Biochemist: The target is the UPF0225 protein GCM10010123_25140, or possibly one domain of it: MSRRRQHRTDRAGTRPEDARPDRAGGTRPGPAGTRPGGPAGAAGPCPCGLGEPYGACCGRYHRGEPAPTAVALMRARYTAFARGDAGYLRRTWHPRTRPPRLDLDPGQEWTGLAVLATSGGGLFDAAGTVEFRARYRLGGRAGEVREHSAFARLDGQWLYVDGS

The starting binder is: QKEELEKIEKYIDIYIYYIKRFKGGNKALIKELIEDFENRVEGAEFEEELKERFRKKAEEALR

Backbone model:
Amino acid sequence: MSRRRQHRTDRAGTRPEDARPDRAGGTRPGPAGTRPGGPAGAAGPCPCGLGEPYGACCGRYHRGEPAPTAVALMRARYTAFARGDAGYLRRTWHPRTRPPRLDLDPGQEWTGLAVLATSGGGLFDAAGTVEFRARYRLGGRAGEVREHSAFARLDGQWLYVDGS
Amino acid sequence: QKEELEKIEKYIDIYIYYIKRFKGGNKALIKELIEDFENRVEGAEFEEELKERFRKKAEEALR
Repeated sequence: MSRRRQHRTDRAGTRPEDARPDRAGGTRPGPAGTRPGGPAGAAGPCPCGLGEPYGACCGRYHRGEPAPTAVALMRARYTAFARGDAGYLRRTWHPRTRPPRLDLDPGQEWTGLAVLATSGGGLFDAAGTVEFRARYRLGGRAGEVREHSAFARLDGQWLYVDGS
Repeated sequence: QKEELEKIEKYIDIYIYYIKRFKGGNKALIKELIEDFENRVEGAEFEEELKERFRKKAEEALR
């Protein structure tokens, strides 16, 4: 199983300062620059596959609402991968395990998510796991990643720790 | 005894807070929250009363 098919195929991740270079130099830094043609405007279906609009689903967490459960965080992180949102991925990565740089592959199109099993991760738990399968296309070929991901609560917030 | 009931009532209030916040969408999360509470009180003293109280409050929150 190649780690490159997963959101963390590269431990060398992007440095924090590299995550914000376009704010000053590019088009507008606001969401308007990505909205009309993006994979999900607020009304479009959420990539996580629950049948809800993005804005009412994972978009809430992307705008800053803490995910209340580990499964909710895992779905929000999957959606962040599908949207190319490296900032959200870094913000929700446990500091103990966060790579120094996170490089997303823009050629990797995430096409589906299935949650297979969970342990812990509830509203008042301190830790939990989520096993999932994520499907993607890369270079015109279909692929999939299966991961057993660990999550932990730090200062009241669920964060991703690592996976196997 | 009274301290444990007050603690459980706080838990119920927090679950209901989240159910209200996600009302009208995110049905999978609401289902997860309901199951999480029911699992939490399974085998507890007053389990059936706590589940019924929670269910009534959840129903009111979802109206």

Structural biologist: All structures and binding changes here are computed predictions, not measurements.

Biochemist: What happens with Y18F/R40W? The binder's Y18 rests against target P68 and L123, and its R40 against target F124.

Structural biologist: The mutant ranks far lower. F18 trades L123 for target P66. W40 still meets F124, but binder I14 and Y15 lose it, suggesting that the bulky tryptophan displaces them. Neither replacement is isolated here.

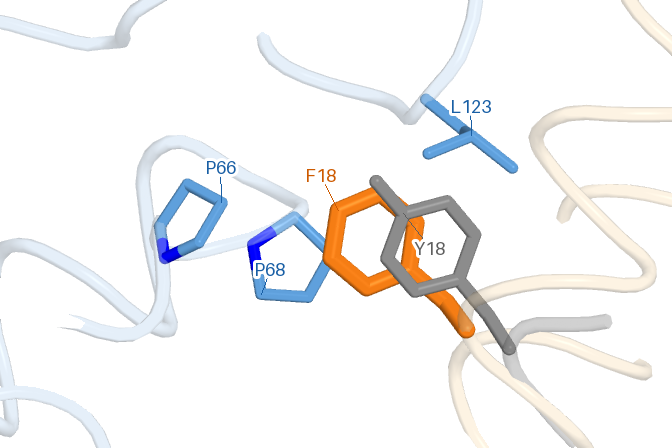
Y18F beside target P66, P68 and L123, with the old side chain gray, the new one orange and target residues blue. In every panel, a dashed line is a polar contact in that particular model; a bond that most other predictions lack is treated as absent in the text.

Biochemist: Y15, in the binder's first helix, lies against target L123 and F124. What about Y15R?

Structural biologist: It is predicted to weaken binding greatly, and no reliable pose emerges. A charged, flexible side chain probably cannot cover those hydrophobic loop residues as the ring does.

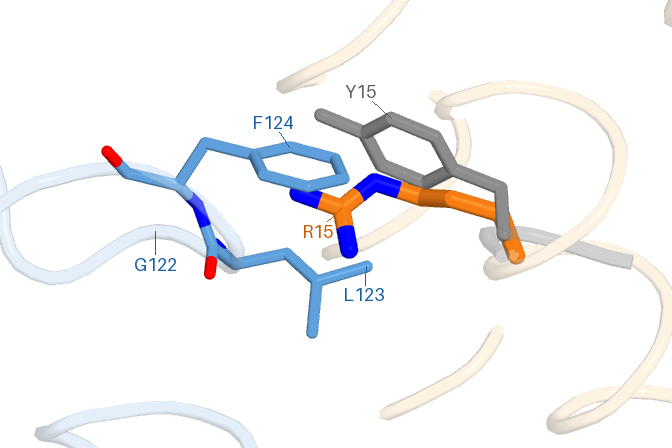
Y15R laid onto the earlier pose, near target G122, L123 and F124.

Biochemist: Y15A/E32D changes that tyrosine along with E32, which touches and hydrogen-bonds to target T69.

Structural biologist: That is a large predicted loss. A15 leaves F124 and only grazes L123, while D32 exchanges T69 for a salt bridge with target R75. Either shortening could be responsible.

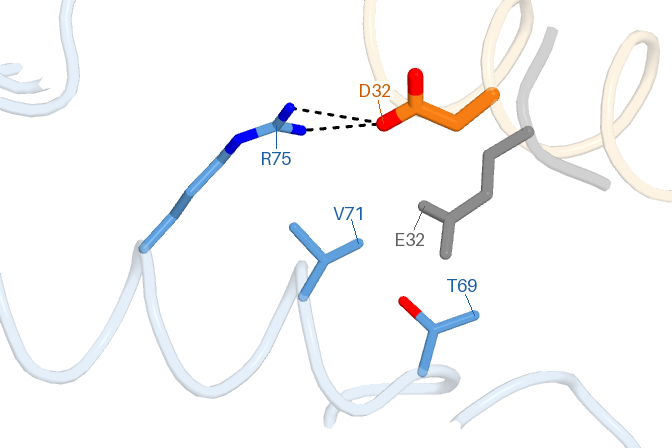
E32D with target T69, V71 and R75.

Biochemist: And Y18R/A28F? Y18 contacts target P68 and L123, and A28, in the second helix, meets target L50.

Structural biologist: It underperforms badly in silico, with no dependable placement. Arginine may suit that nonpolar patch poorly, or phenylalanine may be too large beside L50.

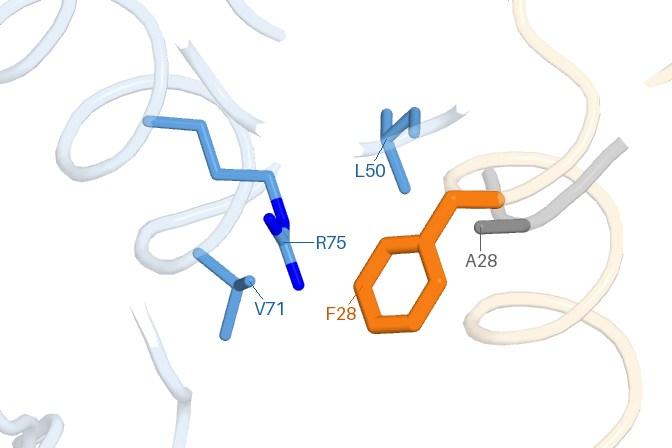
A28F with target L50, V71 and R75.

Biochemist: Next is L33H/D36N. L33 touches target L123, while D36 contacts G122, hydrogen-bonds to the L123 backbone and sits near the target's like-charged D125.

Structural biologist: The pair is predicted to be very harmful, and the pose is uncertain. Any relief of charge repulsion may be outweighed by putting polar histidine against leucine.

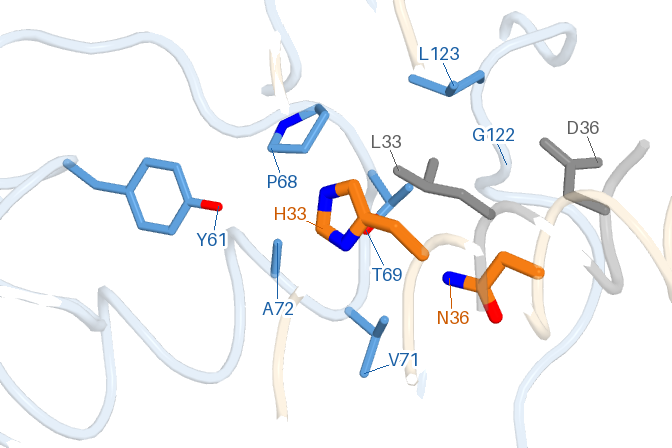
L33H/D36N with target Y61, P68, T69, V71, A72, G122 and L123.

Biochemist: How does Y11L/R21Q fare? Y11 leans on target F124. R21 makes a backbone hydrogen bond with target R60, close to its positive charge, and a salt bridge with target E65.

Structural biologist: It ranks much lower. L11 retains F124 and Q21 keeps the backbone bond, but the salt bridge disappears. That is a plausible cause, though leucine may contribute.

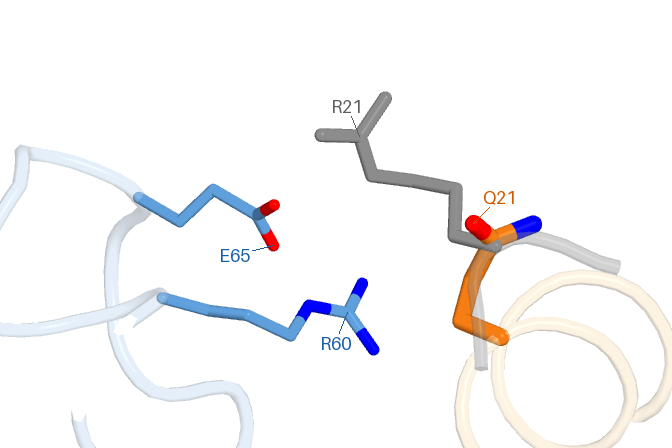
R21Q with target R60 and E65.

Biochemist: E32D/L33I alters the binder's contacts with target T69 and L123, respectively.

Structural biologist: The predicted loss is large. D32 again turns to target R75, and I33 hardly reaches L123. The new salt bridge apparently cannot compensate for the original contacts.

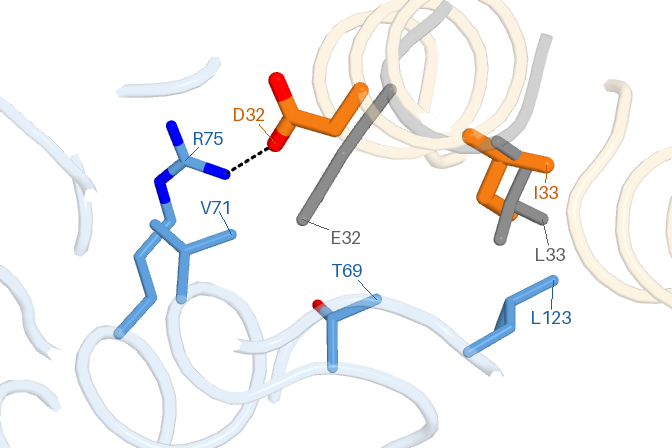
E32D/L33I with target T69, V71, R75 and L123.

Biochemist: What about A28G/E32G, removing the side chains that meet target L50 and T69?

Structural biologist: That is predicted to weaken binding sharply. G28 just brushes L50, and G32 has no lasting contact. Two glycines may also destabilize the second helix.

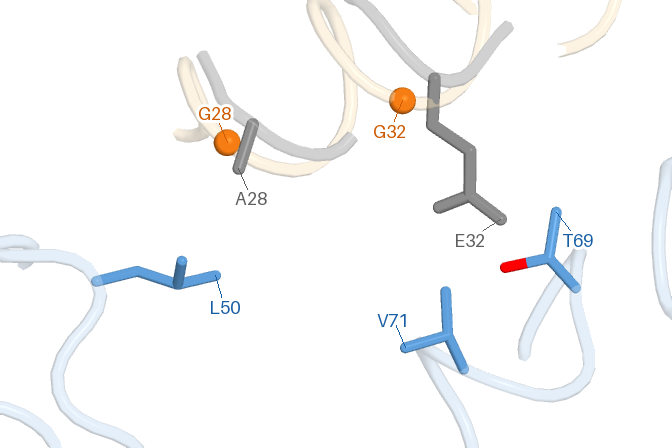
A28G/E32G with target L50, T69 and V71.

Biochemist: N26, in the loop between the binder's helices, only skims target E52, A56, C57 and Y61. What does N26Q do?

Structural biologist: It outperforms the start in silico and becomes the working design. Q26 hydrogen-bonds to the backbone of A56 and C57, probably because the extra methylene brings its amide within reach.

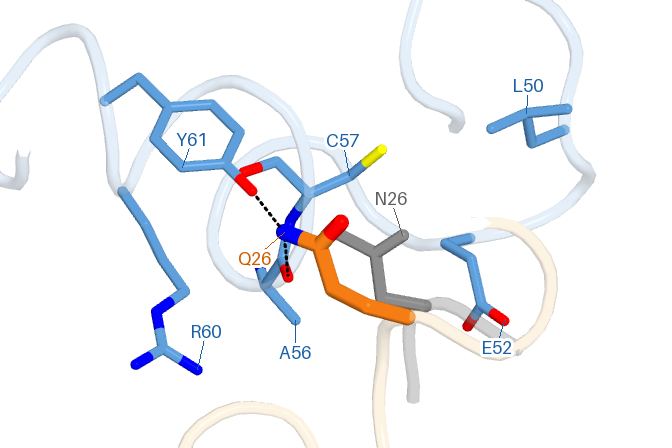
N26Q with target L50, E52, A56, C57, R60 and Y61.

Biochemist: What about adding Y18F alone, where the tyrosine meets target P68 and L123?

Structural biologist: It is predicted to be harmless but no better, so Y18 stays. F18 keeps both contacts, suggesting that the hydroxyl is dispensable. The earlier Y18F/R40W loss therefore probably reflects R40W or the combination.

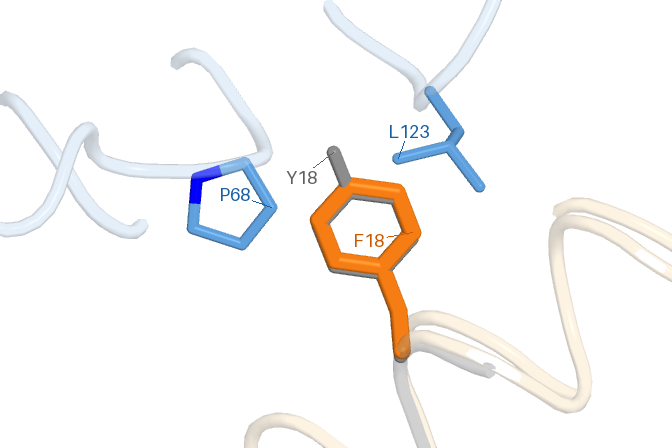
Y18F with target P68 and L123.

Biochemist: L33W enlarges the leucine that sits against target L123.

Structural biologist: The mutant falls far below the working design in the ranking. W33 reaches target P68, T69 and L123, but binder E32 loses T69, and D36 loses its bond to the L123 backbone. The indole seems to crowd out its neighbors.

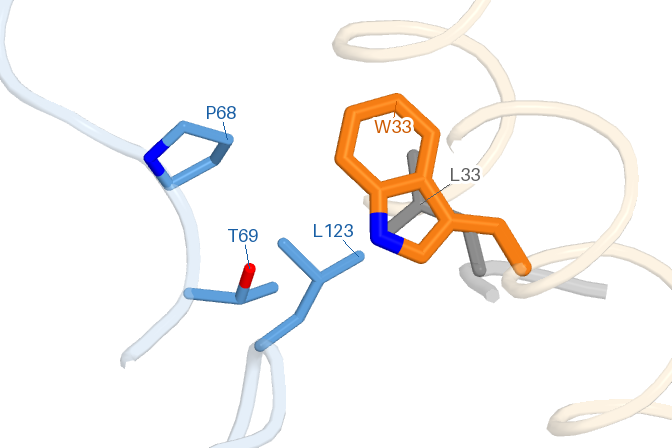
L33W with target P68, T69 and L123.

Biochemist: And Y11R/R21K? Y11 contacts target F124, while R21 bonds with target R60 and E65.

Structural biologist: This is a predicted gain, and both replacements join N26Q in the working design. R11 still lies against F124. K21 keeps both bonds, adds packing against E65 and no longer brings its charge close to R60. Reduced repulsion may help, but neither replacement can be credited separately. The gain comes despite binder D36 losing its L123 bond and R40 leaving F124.

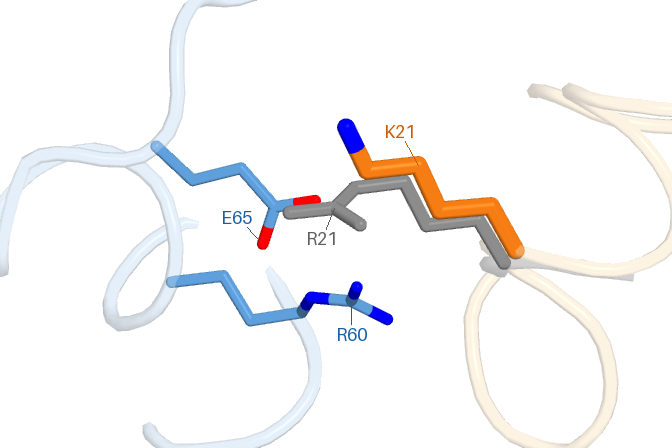
R21K with target R60 and E65.

Biochemist: I12, in the first helix, has no stable contact with the target. What does I12L change?

Structural biologist: The ranking is essentially unchanged, and I12 stays. Leucine makes no steady contact either, as expected for a conservative swap outside the interface.

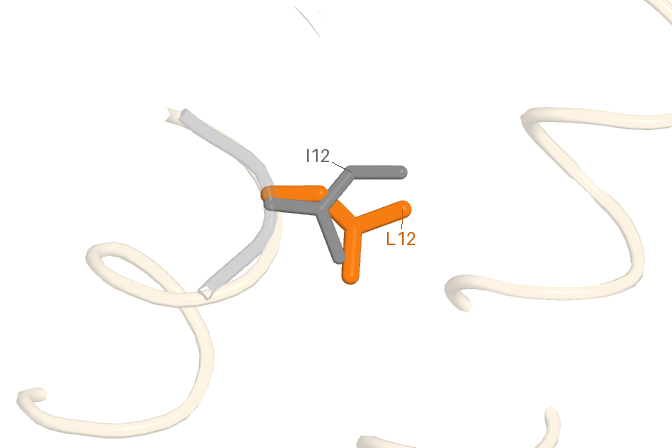
I12L, with no target residue close enough to draw.

Biochemist: How about E32R/D36H? E32 holds target T69, while D36 now only grazes target G122 and L123.

Structural biologist: It is predicted to be strongly harmful, and no trustworthy pose results. Reversing the charge at 32 near target R75 could be the trouble, although histidine's part is unknown.

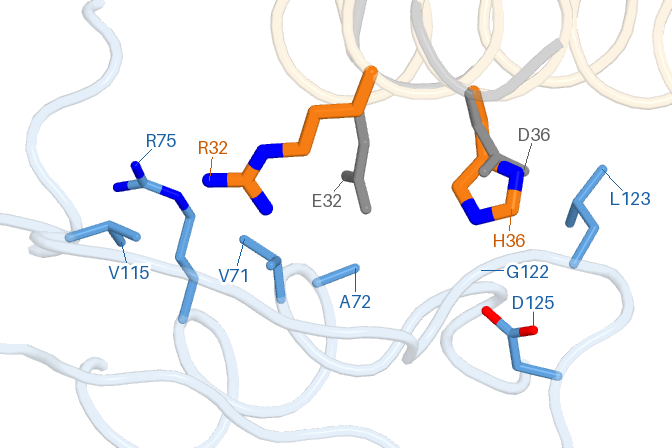
E32R/D36H laid onto the earlier pose, near target V71, A72, R75, V115, G122, L123 and D125.

Biochemist: Y15V/K21E changes the ring against target L123 and F124, and the lysine bonded to target R60 and E65.

Structural biologist: It underperforms by a wide margin in silico. V15 scarcely touches L123, and binder I14, Y18 and F22 each lose a contact. E21 forms a salt bridge with R60 instead of E65, which apparently cannot offset the lost packing.

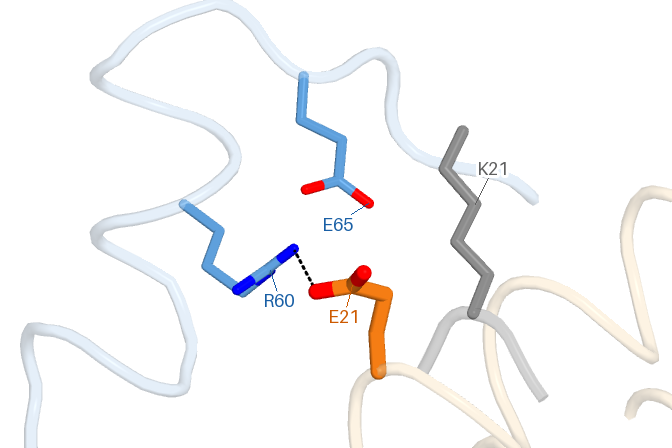
K21E with target R60 and E65.

Biochemist: The binder's F22 nestles against target R60, Y61, E65 and P68. What about F22Y?

Structural biologist: It ranks about level, so F22 stays. Y22 gains a hydrogen bond to Y61 but leaves E65. Binder Q26 loses its bonds to A56 and C57, while E32 gains a salt bridge with target R75. These changes may roughly cancel.

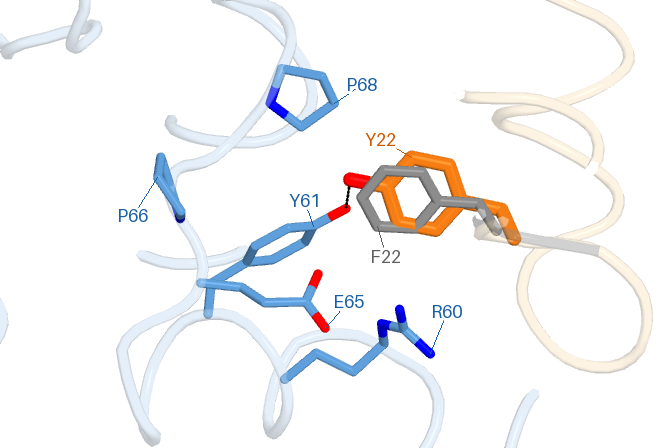
F22Y with target R60, Y61, E65, P66 and P68.

Biochemist: And K21M/F22M, replacing the salt bridge to target E65 and that same ring?

Structural biologist: The result is a large predicted loss. M21 keeps only the backbone bond with target R60, M22 touches only P68, and binder Q26 loses its bonds to A56 and C57. Losing the charge, the ring's broad surface or both could explain it.

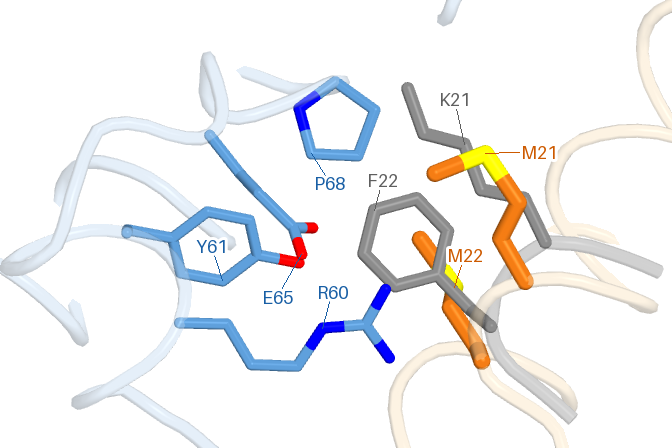
K21M/F22M with target R60, Y61, E65 and P68.

Biochemist: Which design comes out best overall?

Structural biologist: Y11R/R21K/N26Q, which ranks higher than the start and has a confidently predicted interface: QKEELEKIEKRIDIYIYYIKKFKGGQKALIKELIEDFENRVEGAEFEEELKERFRKKAEEALR

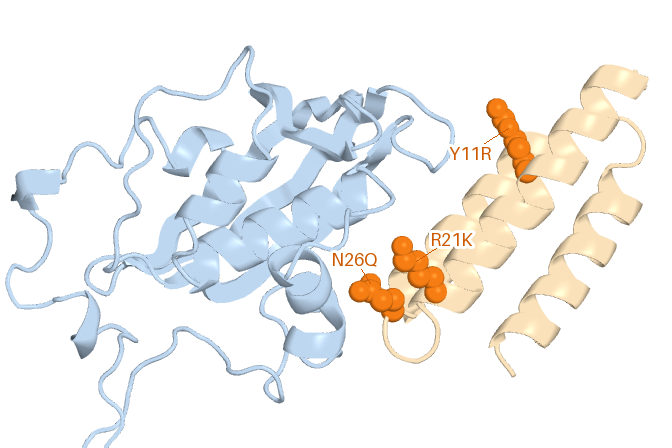
The final complex, with the target pale blue, the binder pale orange and side chains that differ from the start as orange spheres.

Biochemist: What does this target want from a binder?

Structural biologist: The predictions favor nonpolar cover for target P68, L123 and F124, supplied by binder I14, Y15, Y18, L29 and L33, with R11 also against F124. They favor aromatic rings at 15 and 18, and another at 22 against target R60, Y61 and P68. Phenylalanine and tyrosine rank alike at 18 and 22.

Around that core, they favor glutamine at 26 reaching the target's A56 and C57 backbone. On evidence from combined replacements, they also favor lysine at 21 for target E65, alanine at 28 beside L50, and glutamate at 32 for T69. The binder's R40 ends up paired with target D125.

The clearest things to avoid are arginine at 15 and tryptophan at 33. Mutants that shrink 15, alter 32, remove the positive charge at 21 or put tryptophan at 40 also rank far lower, though each carries a second replacement.